The binder covers a largely nonpolar surface on a bacterial HypC/HybG/HupF family hydrogenase formation chaperone, made up of the N-terminal loop, neighbouring strands and a C-terminal helix bearing acidic side chains.

Target: MCLAIPGQIKKINKDKAEVDFSGIRREISLILVTGAKVGDFVLAHAGIAIAKVDKKDAKEIIKMAGGL

Starting antibody Fv: VH: EVQLVESGGGLVQPGGSLRLSCAASGFTSSLNQMNWVRQAPGKGLEWVSYIFLKGKIIYYADSVKGRFTISRDNAKNSLYLQMNSLRAEDTAVYYCARNTYRRTGKPAFQIIEYWGQGTLVTVSS VL: DIVMTQSPLSLPVTPGEPASISCRSSQSLLDIFGFILLDWYLQKPGQSPQLLIYLASNRASGVPDRFSGSGSGTDFTLKISRVEAEDVGVYYCMQDILGITFGQGTRLEIK

Backbone model:
Amino acid sequence: MCLAIPGQIKKINKDKAEVDFSGIRREISLILVTGAKVGDFVLAHAGIAIAKVDKKDAKEIIKMAGGL
Amino acid sequence: EVQLVESGGGLVQPGGSLRLSCAASGFTSSLNQMNWVRQAPGKGLEWVSYIFLKGKIIYYADSVKGRFTISRDNAKNSLYLQMNSLRAEDTAVYYCARNTYRRTGKPAFQIIEYWGQGTLVTVSS
Amino acid sequence: DIVMTQSPLSLPVTPGEPASISCRSSQSLLDIFGFILLDWYLQKPGQSPQLLIYLASNRASGVPDRFSGSGSGTDFTLKISRVEAEDVGVYYCMQDILGITFGQGTRLEIK
Repeated sequence: MCLAIPGQIKKINKDKAEVDFSGIRREISLILVTGAKVGDFVLAHAGIAIAKVDKKDAKEIIKMAGGL
Repeated sequence: EVQLVESGGGLVQPGGSLRLSCAASGFTSSLNQMNWVRQAPGKGLEWVSYIFLKGKIIYYADSVKGRFTISRDNAKNSLYLQMNSLRAEDTAVYYCARNTYRRTGKPAFQIIEYWGQGTLVTVSS
Repeated sequence: DIVMTQSPLSLPVTPGEPASISCRSSQSLLDIFGFILLDWYLQKPGQSPQLLIYLASNRASGVPDRFSGSGSGTDFTLKISRVEAEDVGVYYCMQDILGITFGQGTRLEIK
């Protein structure tokens, strides 16, 4: 999976979310994940969240990717 | 020094099982994607499977789905491939490969960059 | 699966001359950010594969500037401006959208 940076959920409306991927915001479907909340981190594939990523792991990935 | 070393290859009969290992050293995180890629003698590269996020994300090529199981030991920084119900067409050199994060802008991308030397699996009667 | 088709499969080249390798995908390799999820690998004789170009056009570390990648959508090209003896090997394109698939490989040889 080439895109492997977690995005942070900024806003949720039903089964869709505005997700921030290191400064780039995209609408992502949440239909495949349960219990996602604003502030949670997700990985997306083809516009759909495929996994929740805990905050510690998400921050470690972002750090490995050079920050920002 | 970054290094990937595969082991566990050998000769096995059709229908048999074999377990491959990959020892990764010089890496500080278990969150990077790890892959198995194989190459049949005289043939091209074929991706087999990857594991990402400490095992939360696992994907298989259709040709091995249901027969092969990828796993990792995050404490040992080791990658494994359990191969069951082996067939002659599974004969190949099996490479362990690891992704790195690369930036070309935002966001960053994870690209397969490090490769081991490979281990030969021969499935033959 | 996304099918990756390379041409030519065999490419004999006179040293110092240019080479061009084509790769075509069965569907678009654009991600949700508009980046092209296509990488190129070189496997030199007796060696493991090595990353050459990532995201269609970015040279990996240590790759000489005589190598360049281009393309969009479903059609991609790897060019070598002047082939050297060390460039011999098999070149693979690879996609990373719906799992990973490689092209069949292009064998570059000195004639």

Every verdict on binding comes from a prediction, and the structures too are computed rather than measured. H: and L: mark the binder's heavy and light chains, each numbered sequentially; unprefixed residues are the target's. Each candidate is made from, and compared with, the parent, the best design so far.

Problem. Categorise H:K106P + L:D96Q: affinity-enhancing, affinity-reducing, or affinity-neutral?

Solution. Predicted to be affinity-neutral, so the parent stays. L:Gln96 gives up the aspartate's hydrogen bonds to the Met1 and Cys2 backbone, while H:Pro106 keeps contact with Ile24 and adds Ser22. Those bonds may be dispensable, or their loss offset.

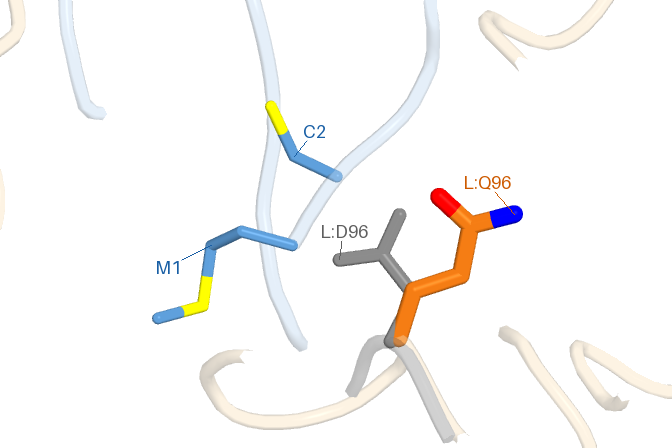
L:D96Q beside Met1 and Cys2, with the old side chain gray, the new one orange and target residues blue. Here and below, any dashes link polar atoms that lie close in one sampled model; the discussion ignores those that don't recur across predictions.

Problem. Is H:L31R + L:L98M expected to be affinity-enhancing or affinity-reducing?

Solution. Expected to be reducing. H:Leu31 lies against Asp57, Glu60 and Ile61 on the helix. Arginine forms salt bridges with both acids, but H:Ser29 loses its hydrogen bond to Glu60, and L:Met98 only grazes His45, where leucine packed. Charge pairing may come at the neighbours' expense.

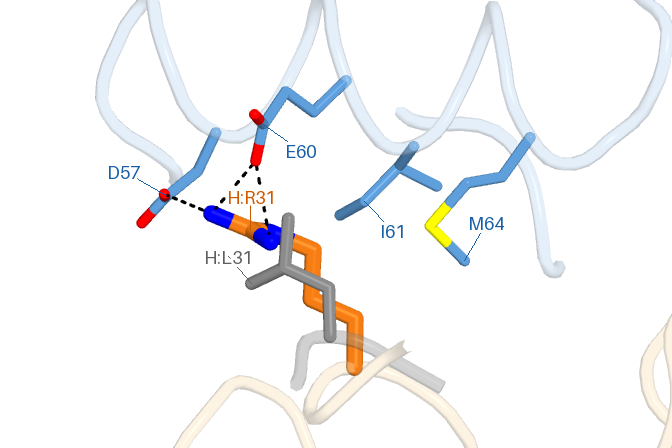
H:L31R with Asp57, Glu60, Ile61 and Met64.

Problem. After H:L31I + H:Y50N + L:D31T, does the binder bind the target more or less avidly?

Solution. Less avidly, the prediction suggests. H:Ile31 no longer reaches Asp57, and H:Asn50 scarcely meets Met1, which the tyrosine rested against. Position L:31 makes no steady contact either way, so lost heavy-chain packing is the likelier cause.

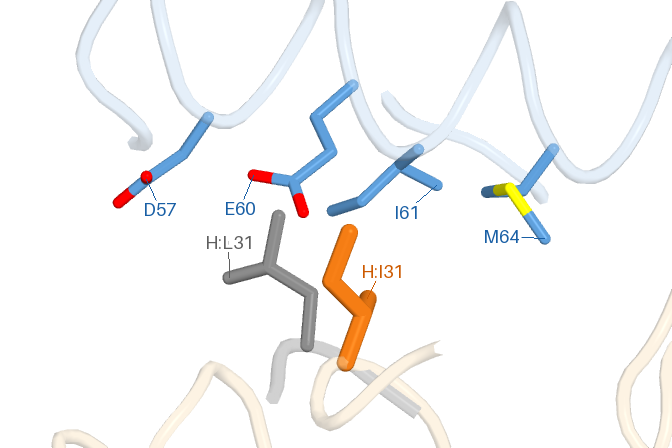
H:L31I with Asp57, Glu60, Ile61 and Met64.

Problem. Is H:Y101K + L:L37A affinity-enhancing, affinity-reducing, or affinity-neutral?

Solution. Predicted to be strongly affinity-reducing. In the parent, H:Tyr101 sits among Ala4, Ile5, Ile61, Met64 and Ala65, and L:Leu37 touches Cys2. The candidate cannot be placed reliably, so its contacts are unknown, but a charge plausibly suits the tyrosine's nonpolar site poorly.

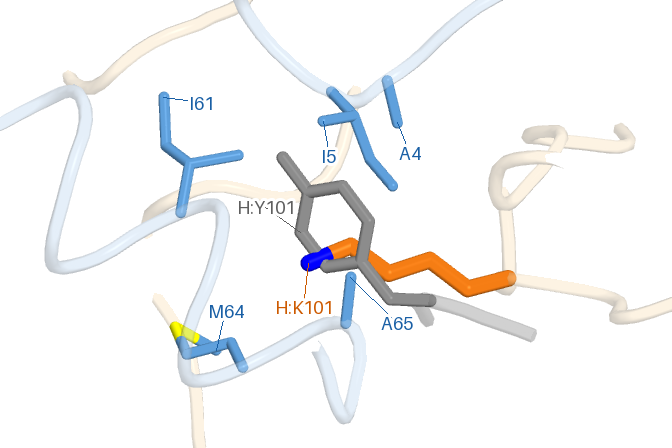
H:Y101K with Ala4, Ile5, Ile61, Met64 and Ala65.

Problem. Should H:S29T + H:Y101F + L:L37Y enhance or reduce affinity?

Solution. It is expected to reduce it. H:Thr29 loses the hydrogen bond to Glu60, and L:Tyr37 meets His45 instead of Cys2. H:Phe101 gains Leu68 but leaves Ile5, Ile61 and Ala65. Any of these changes could contribute.

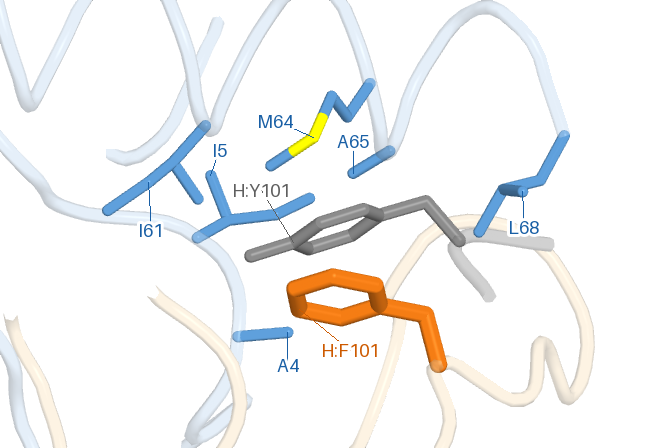
H:Y101F with Ile5, Ile61, Met64 and Leu68.

Problem. After L:I32F + L:D96E, is binding more or less avid?

Solution. More avid, as modelled, and this becomes the parent. L:Phe32 trades isoleucine's Ala46 contact and backbone hydrogen bond to Arg26 for packing against Arg26, Ile28 and Gly47. L:Glu96 loses the aspartate's hydrogen bonds but pairs backbones with Cys2, as L:Gly99 now does with Met1. The broad ring, the pairing or both may help.

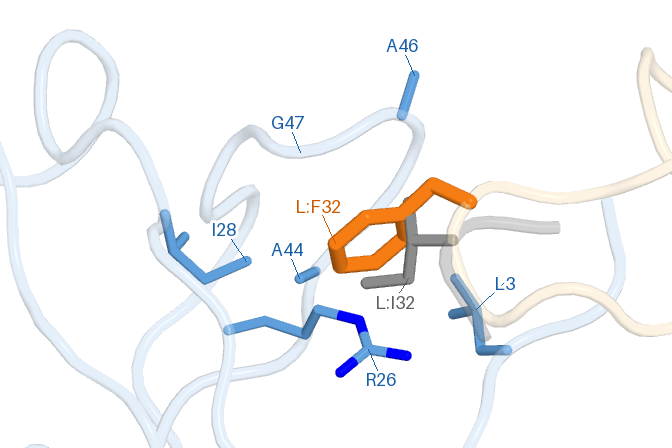
L:I32F with Arg26, Ile28, Ala46 and Gly47.

Problem. Categorise L:F33L + L:E96D + L:I100L: enhancing, reducing, or neutral?

Solution. Neutral for predicted affinity, and not carried forward. L:Leu33 keeps Phe21 and adds Leu3, but loses Ala4, Ile24 and Arg26. L:Leu100 loses a marginal Met1 contact. L:Asp96 recovers its hydrogen bonds to Met1 and Cys2, perhaps compensating.

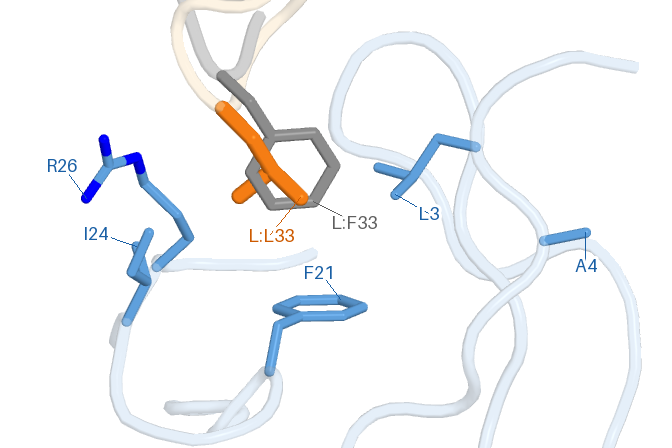
L:F33L with Leu3, Phe21, Ile24 and Arg26.

Problem. Is H:L31K + L:F32W + L:I100V expected to enhance or reduce affinity?

Solution. Expected to reduce it. H:Lys31 adds salt bridges to Asp57 and Glu60, L:Trp32 spreads onto Phe21, Ala44 and Ala46, and L:Val100 remains peripheral. Yet H:Ser29 and H:Lys54 lose their bonds to those acids, and L:Phe33 loses Arg26. The larger side chains may be displacing established partners.

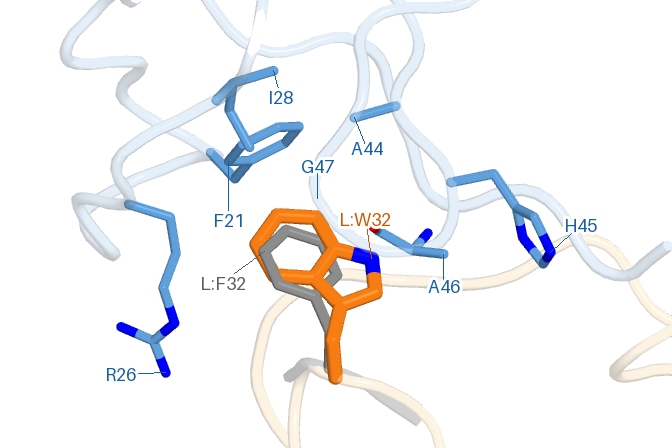
L:F32W with Phe21, Arg26, Ile28 and Ala44.

Problem. After H:I111Y + L:F33G, is the target held more or less avidly?

Solution. Less avidly, by prediction. Glycine removes the ring that lay against Ala4, Phe21, Ile24 and Arg26, and the binder shifts position. H:Tyr111 forfeits only a faint Cys2 contact, so the missing ring probably matters more.

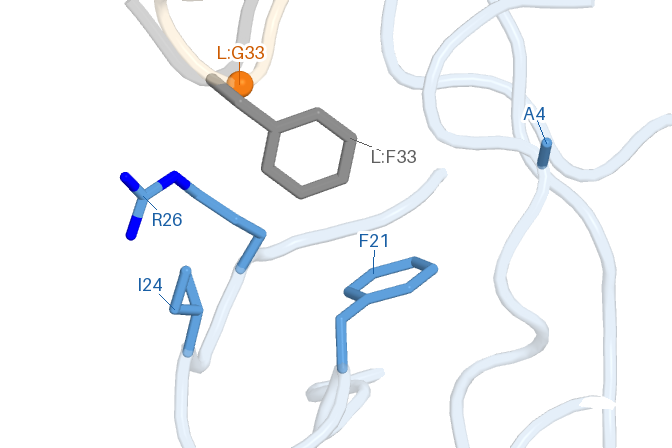
L:F33G with Ala4, Phe21, Ile24 and Arg26.

Problem. Which describes H:K106Y + L:F32Q: enhancing, reducing, or neutral?

Solution. Predicted to be affinity-reducing. H:Tyr106 retains the Ile24 contact. L:Gln32 touches Ala46 and hydrogen-bonds to the Gly47 backbone but leaves Arg26 and Ile28, while H:Tyr50 and H:Tyr59 release Met1. A polar bond seems a poor replacement for these contacts.

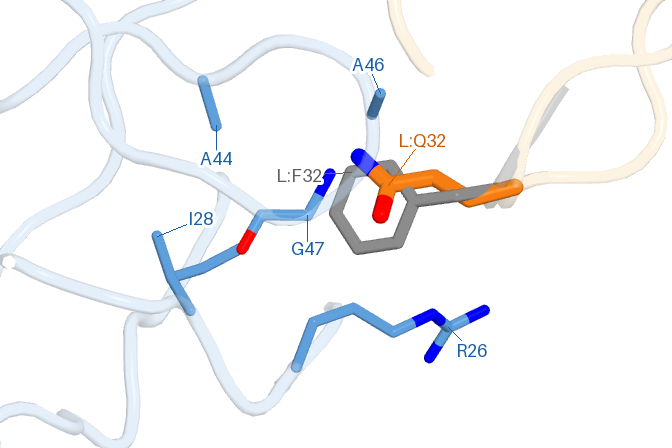
L:F32Q with Arg26, Ile28, Ala46 and Gly47.

Problem. Is H:Y50D + H:I111W expected to be affinity-enhancing or affinity-reducing?

Solution. Expected to be reducing. H:Asp50 only brushes Met1, whose backbone the tyrosine bonded, and L:Gly99 loses its Met1 bond too. H:Trp111 finds no steady contact. A looser hold on the N-terminus may explain the result, though neither substitution is tested alone.

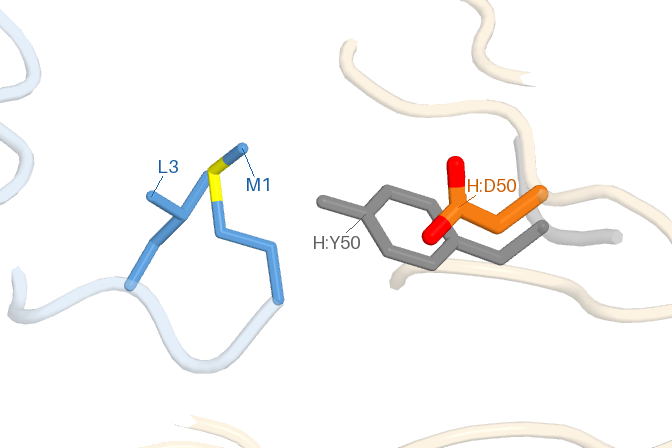
H:Y50D with Met1 and Leu3.

Problem. After H:Q110A + L:F32I + L:E96S, does the binder bind more or less avidly?

Solution. Apparently neither; predicted binding looks unchanged, and the parent stays. H:Ala110 keeps the backbone pairing with Leu3, which needs no glutamine side chain. L:Ile32 loses Ile28 but regains its backbone bond to Arg26, while L:Ser96 touches Cys2 without pairing. In this company, a ring at L:32 is optional.

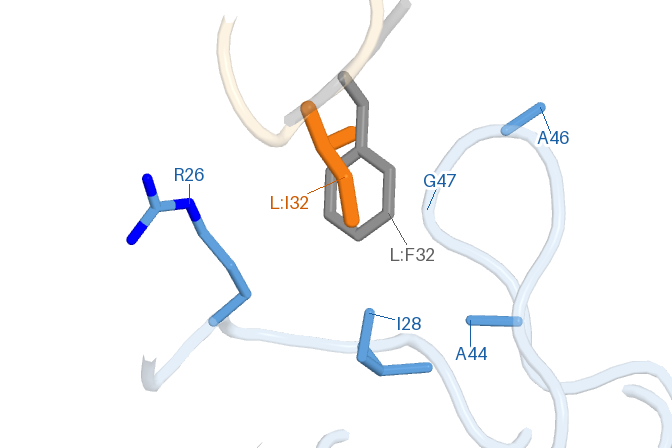
L:F32I with Arg26, Ile28 and Gly47.

Problem. Categorise H:K54R + H:Y101P + H:F109I: enhancing, reducing, or neutral?

Solution. Strongly affinity-reducing, as computed. H:Pro101 loses Ile5 and Ile61, and H:Ile109 loses Cys2. H:Arg54 adds a salt bridge to Glu60, which apparently cannot make up for the lost aromatic packing. Proline may also constrain the loop.

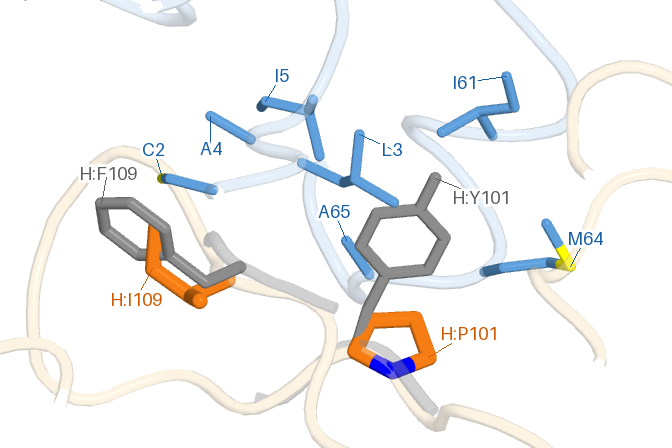
H:Y101P + H:F109I with Cys2, Ala4, Ile5, Ile61 and Met64.

Problem. Should L:F35H + L:I36K + L:E96S enhance or reduce affinity?

Solution. It is expected to enhance it, and becomes the parent. Positions L:35 and L:36 make no steady target contact before or after, and L:Ser96 holds Cys2 as glutamate did. Elsewhere, H:Arg103 gains a hydrogen bond to the Gly66 backbone and H:Phe109 reaches Leu3. The substituted residues' own contacts do not explain the gain.

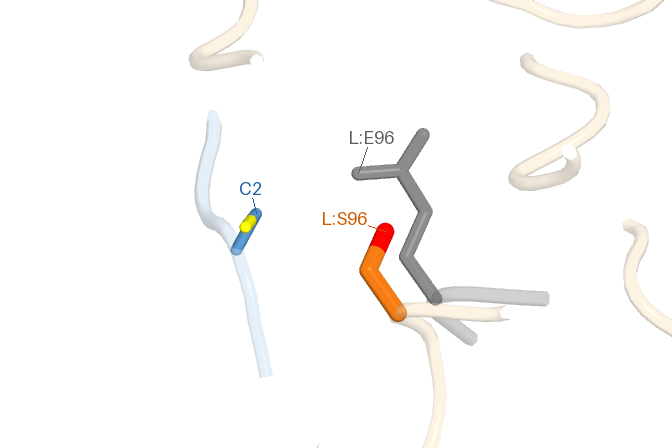
L:E96S with Cys2.

Problem. After H:L31V + H:L53A + H:F109V, is binding more or less avid?

Solution. Far less avid, the prediction suggests. H:Val31 loses Asp57, H:Ala53 leaves Leu43 and Val53, and H:Val109 merely skims Ala4 where phenylalanine covered Cys2, Leu3 and Ala4. Shortening all three probably leaves gaps, and new salt bridges from H:Lys54 and H:Lys56 do not rescue the candidate.

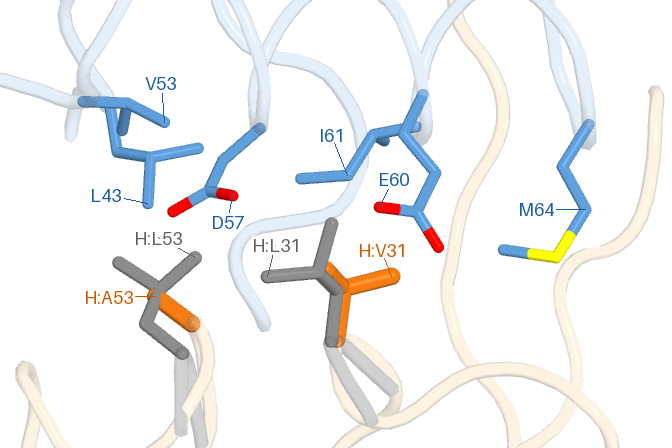
H:L31V + H:L53A with Leu43, Val53, Asp57, Glu60 and Ile61.

Problem. Is H:Y50D + L:S96K + L:L98F affinity-enhancing, affinity-reducing, or affinity-neutral?

Solution. Predicted to be strongly affinity-enhancing, and it is kept. H:Asp50 loses the tyrosine's packing but preserves the hydrogen bond to the Met1 backbone, now joined by H:Gln33. L:Lys96 touches Cys2 without backbone pairing, and L:Phe98 swaps a faint Met1 contact for a faint one with His45. A carboxylate could suit the positively charged N-terminus, but H:Y50D fared worse alongside H:I111W in an earlier parent, so any benefit appears to depend on context.

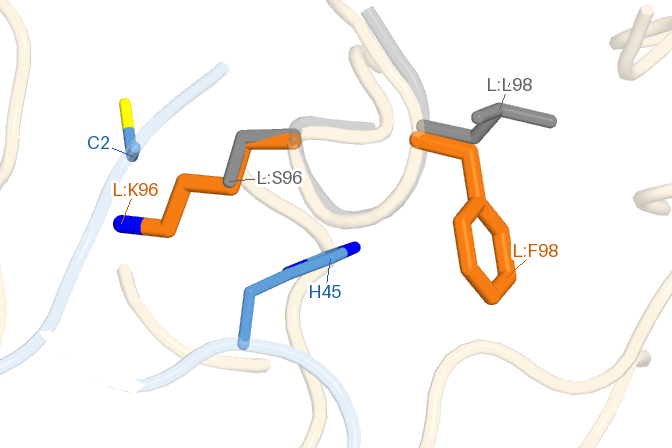
L:S96K + L:L98F with Cys2 and His45.

This last candidate is the best overall, with a confidently modelled interface and far better predicted binding than the start. It carries H:Y50D + L:I32F + L:F35H + L:I36K + L:D96K + L:L98F.

Final design: VH: EVQLVESGGGLVQPGGSLRLSCAASGFTSSLNQMNWVRQAPGKGLEWVSDIFLKGKIIYYADSVKGRFTISRDNAKNSLYLQMNSLRAEDTAVYYCARNTYRRTGKPAFQIIEYWGQGTLVTVSS VL: DIVMTQSPLSLPVTPGEPASISCRSSQSLLDFFGHKLLDWYLQKPGQSPQLLIYLASNRASGVPDRFSGSGSGTDFTLKISRVEAEDVGVYYCMQKIFGITFGQGTRLEIK

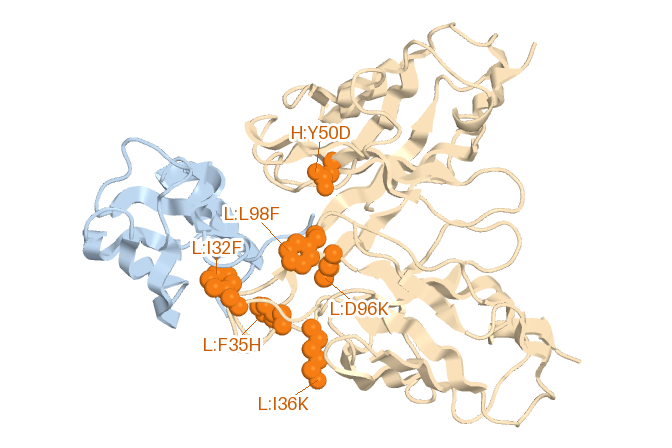
The final complex, with the target pale blue, the binder pale orange and side chains that differ from the start as orange spheres.

Because substitutions always come in groups, preferences at single positions are inferences. The predictions favor large nonpolar side chains at the core: H:Tyr101 between Ile5 and the helix, H:Phe109 over Cys2 to Ala4, and H:Leu53 against Leu43 and Val53. On the strands, they favor phenylalanine at L:32 and L:33, with isoleucine and leucine respectively tolerated.

Along the helix, they favor H:Leu31, leaving H:Ser29 and H:Lys54 to bond with Glu60 and Asp57. At the N-terminus, the best design hydrogen-bonds to the target backbone through H:Gln33, H:Asp50 and H:Gln110, while L:96 accepts acidic, neutral and basic side chains.

The predictions disfavor replacing H:Tyr101, shrinking the core side chains, and placing tryptophan or glutamine at L:32, glycine at L:33, bulky aromatics at H:111, or positive or beta-branched residues at H:31. Above all, they favor preserving close packing over adding salt bridges to the acidic helix.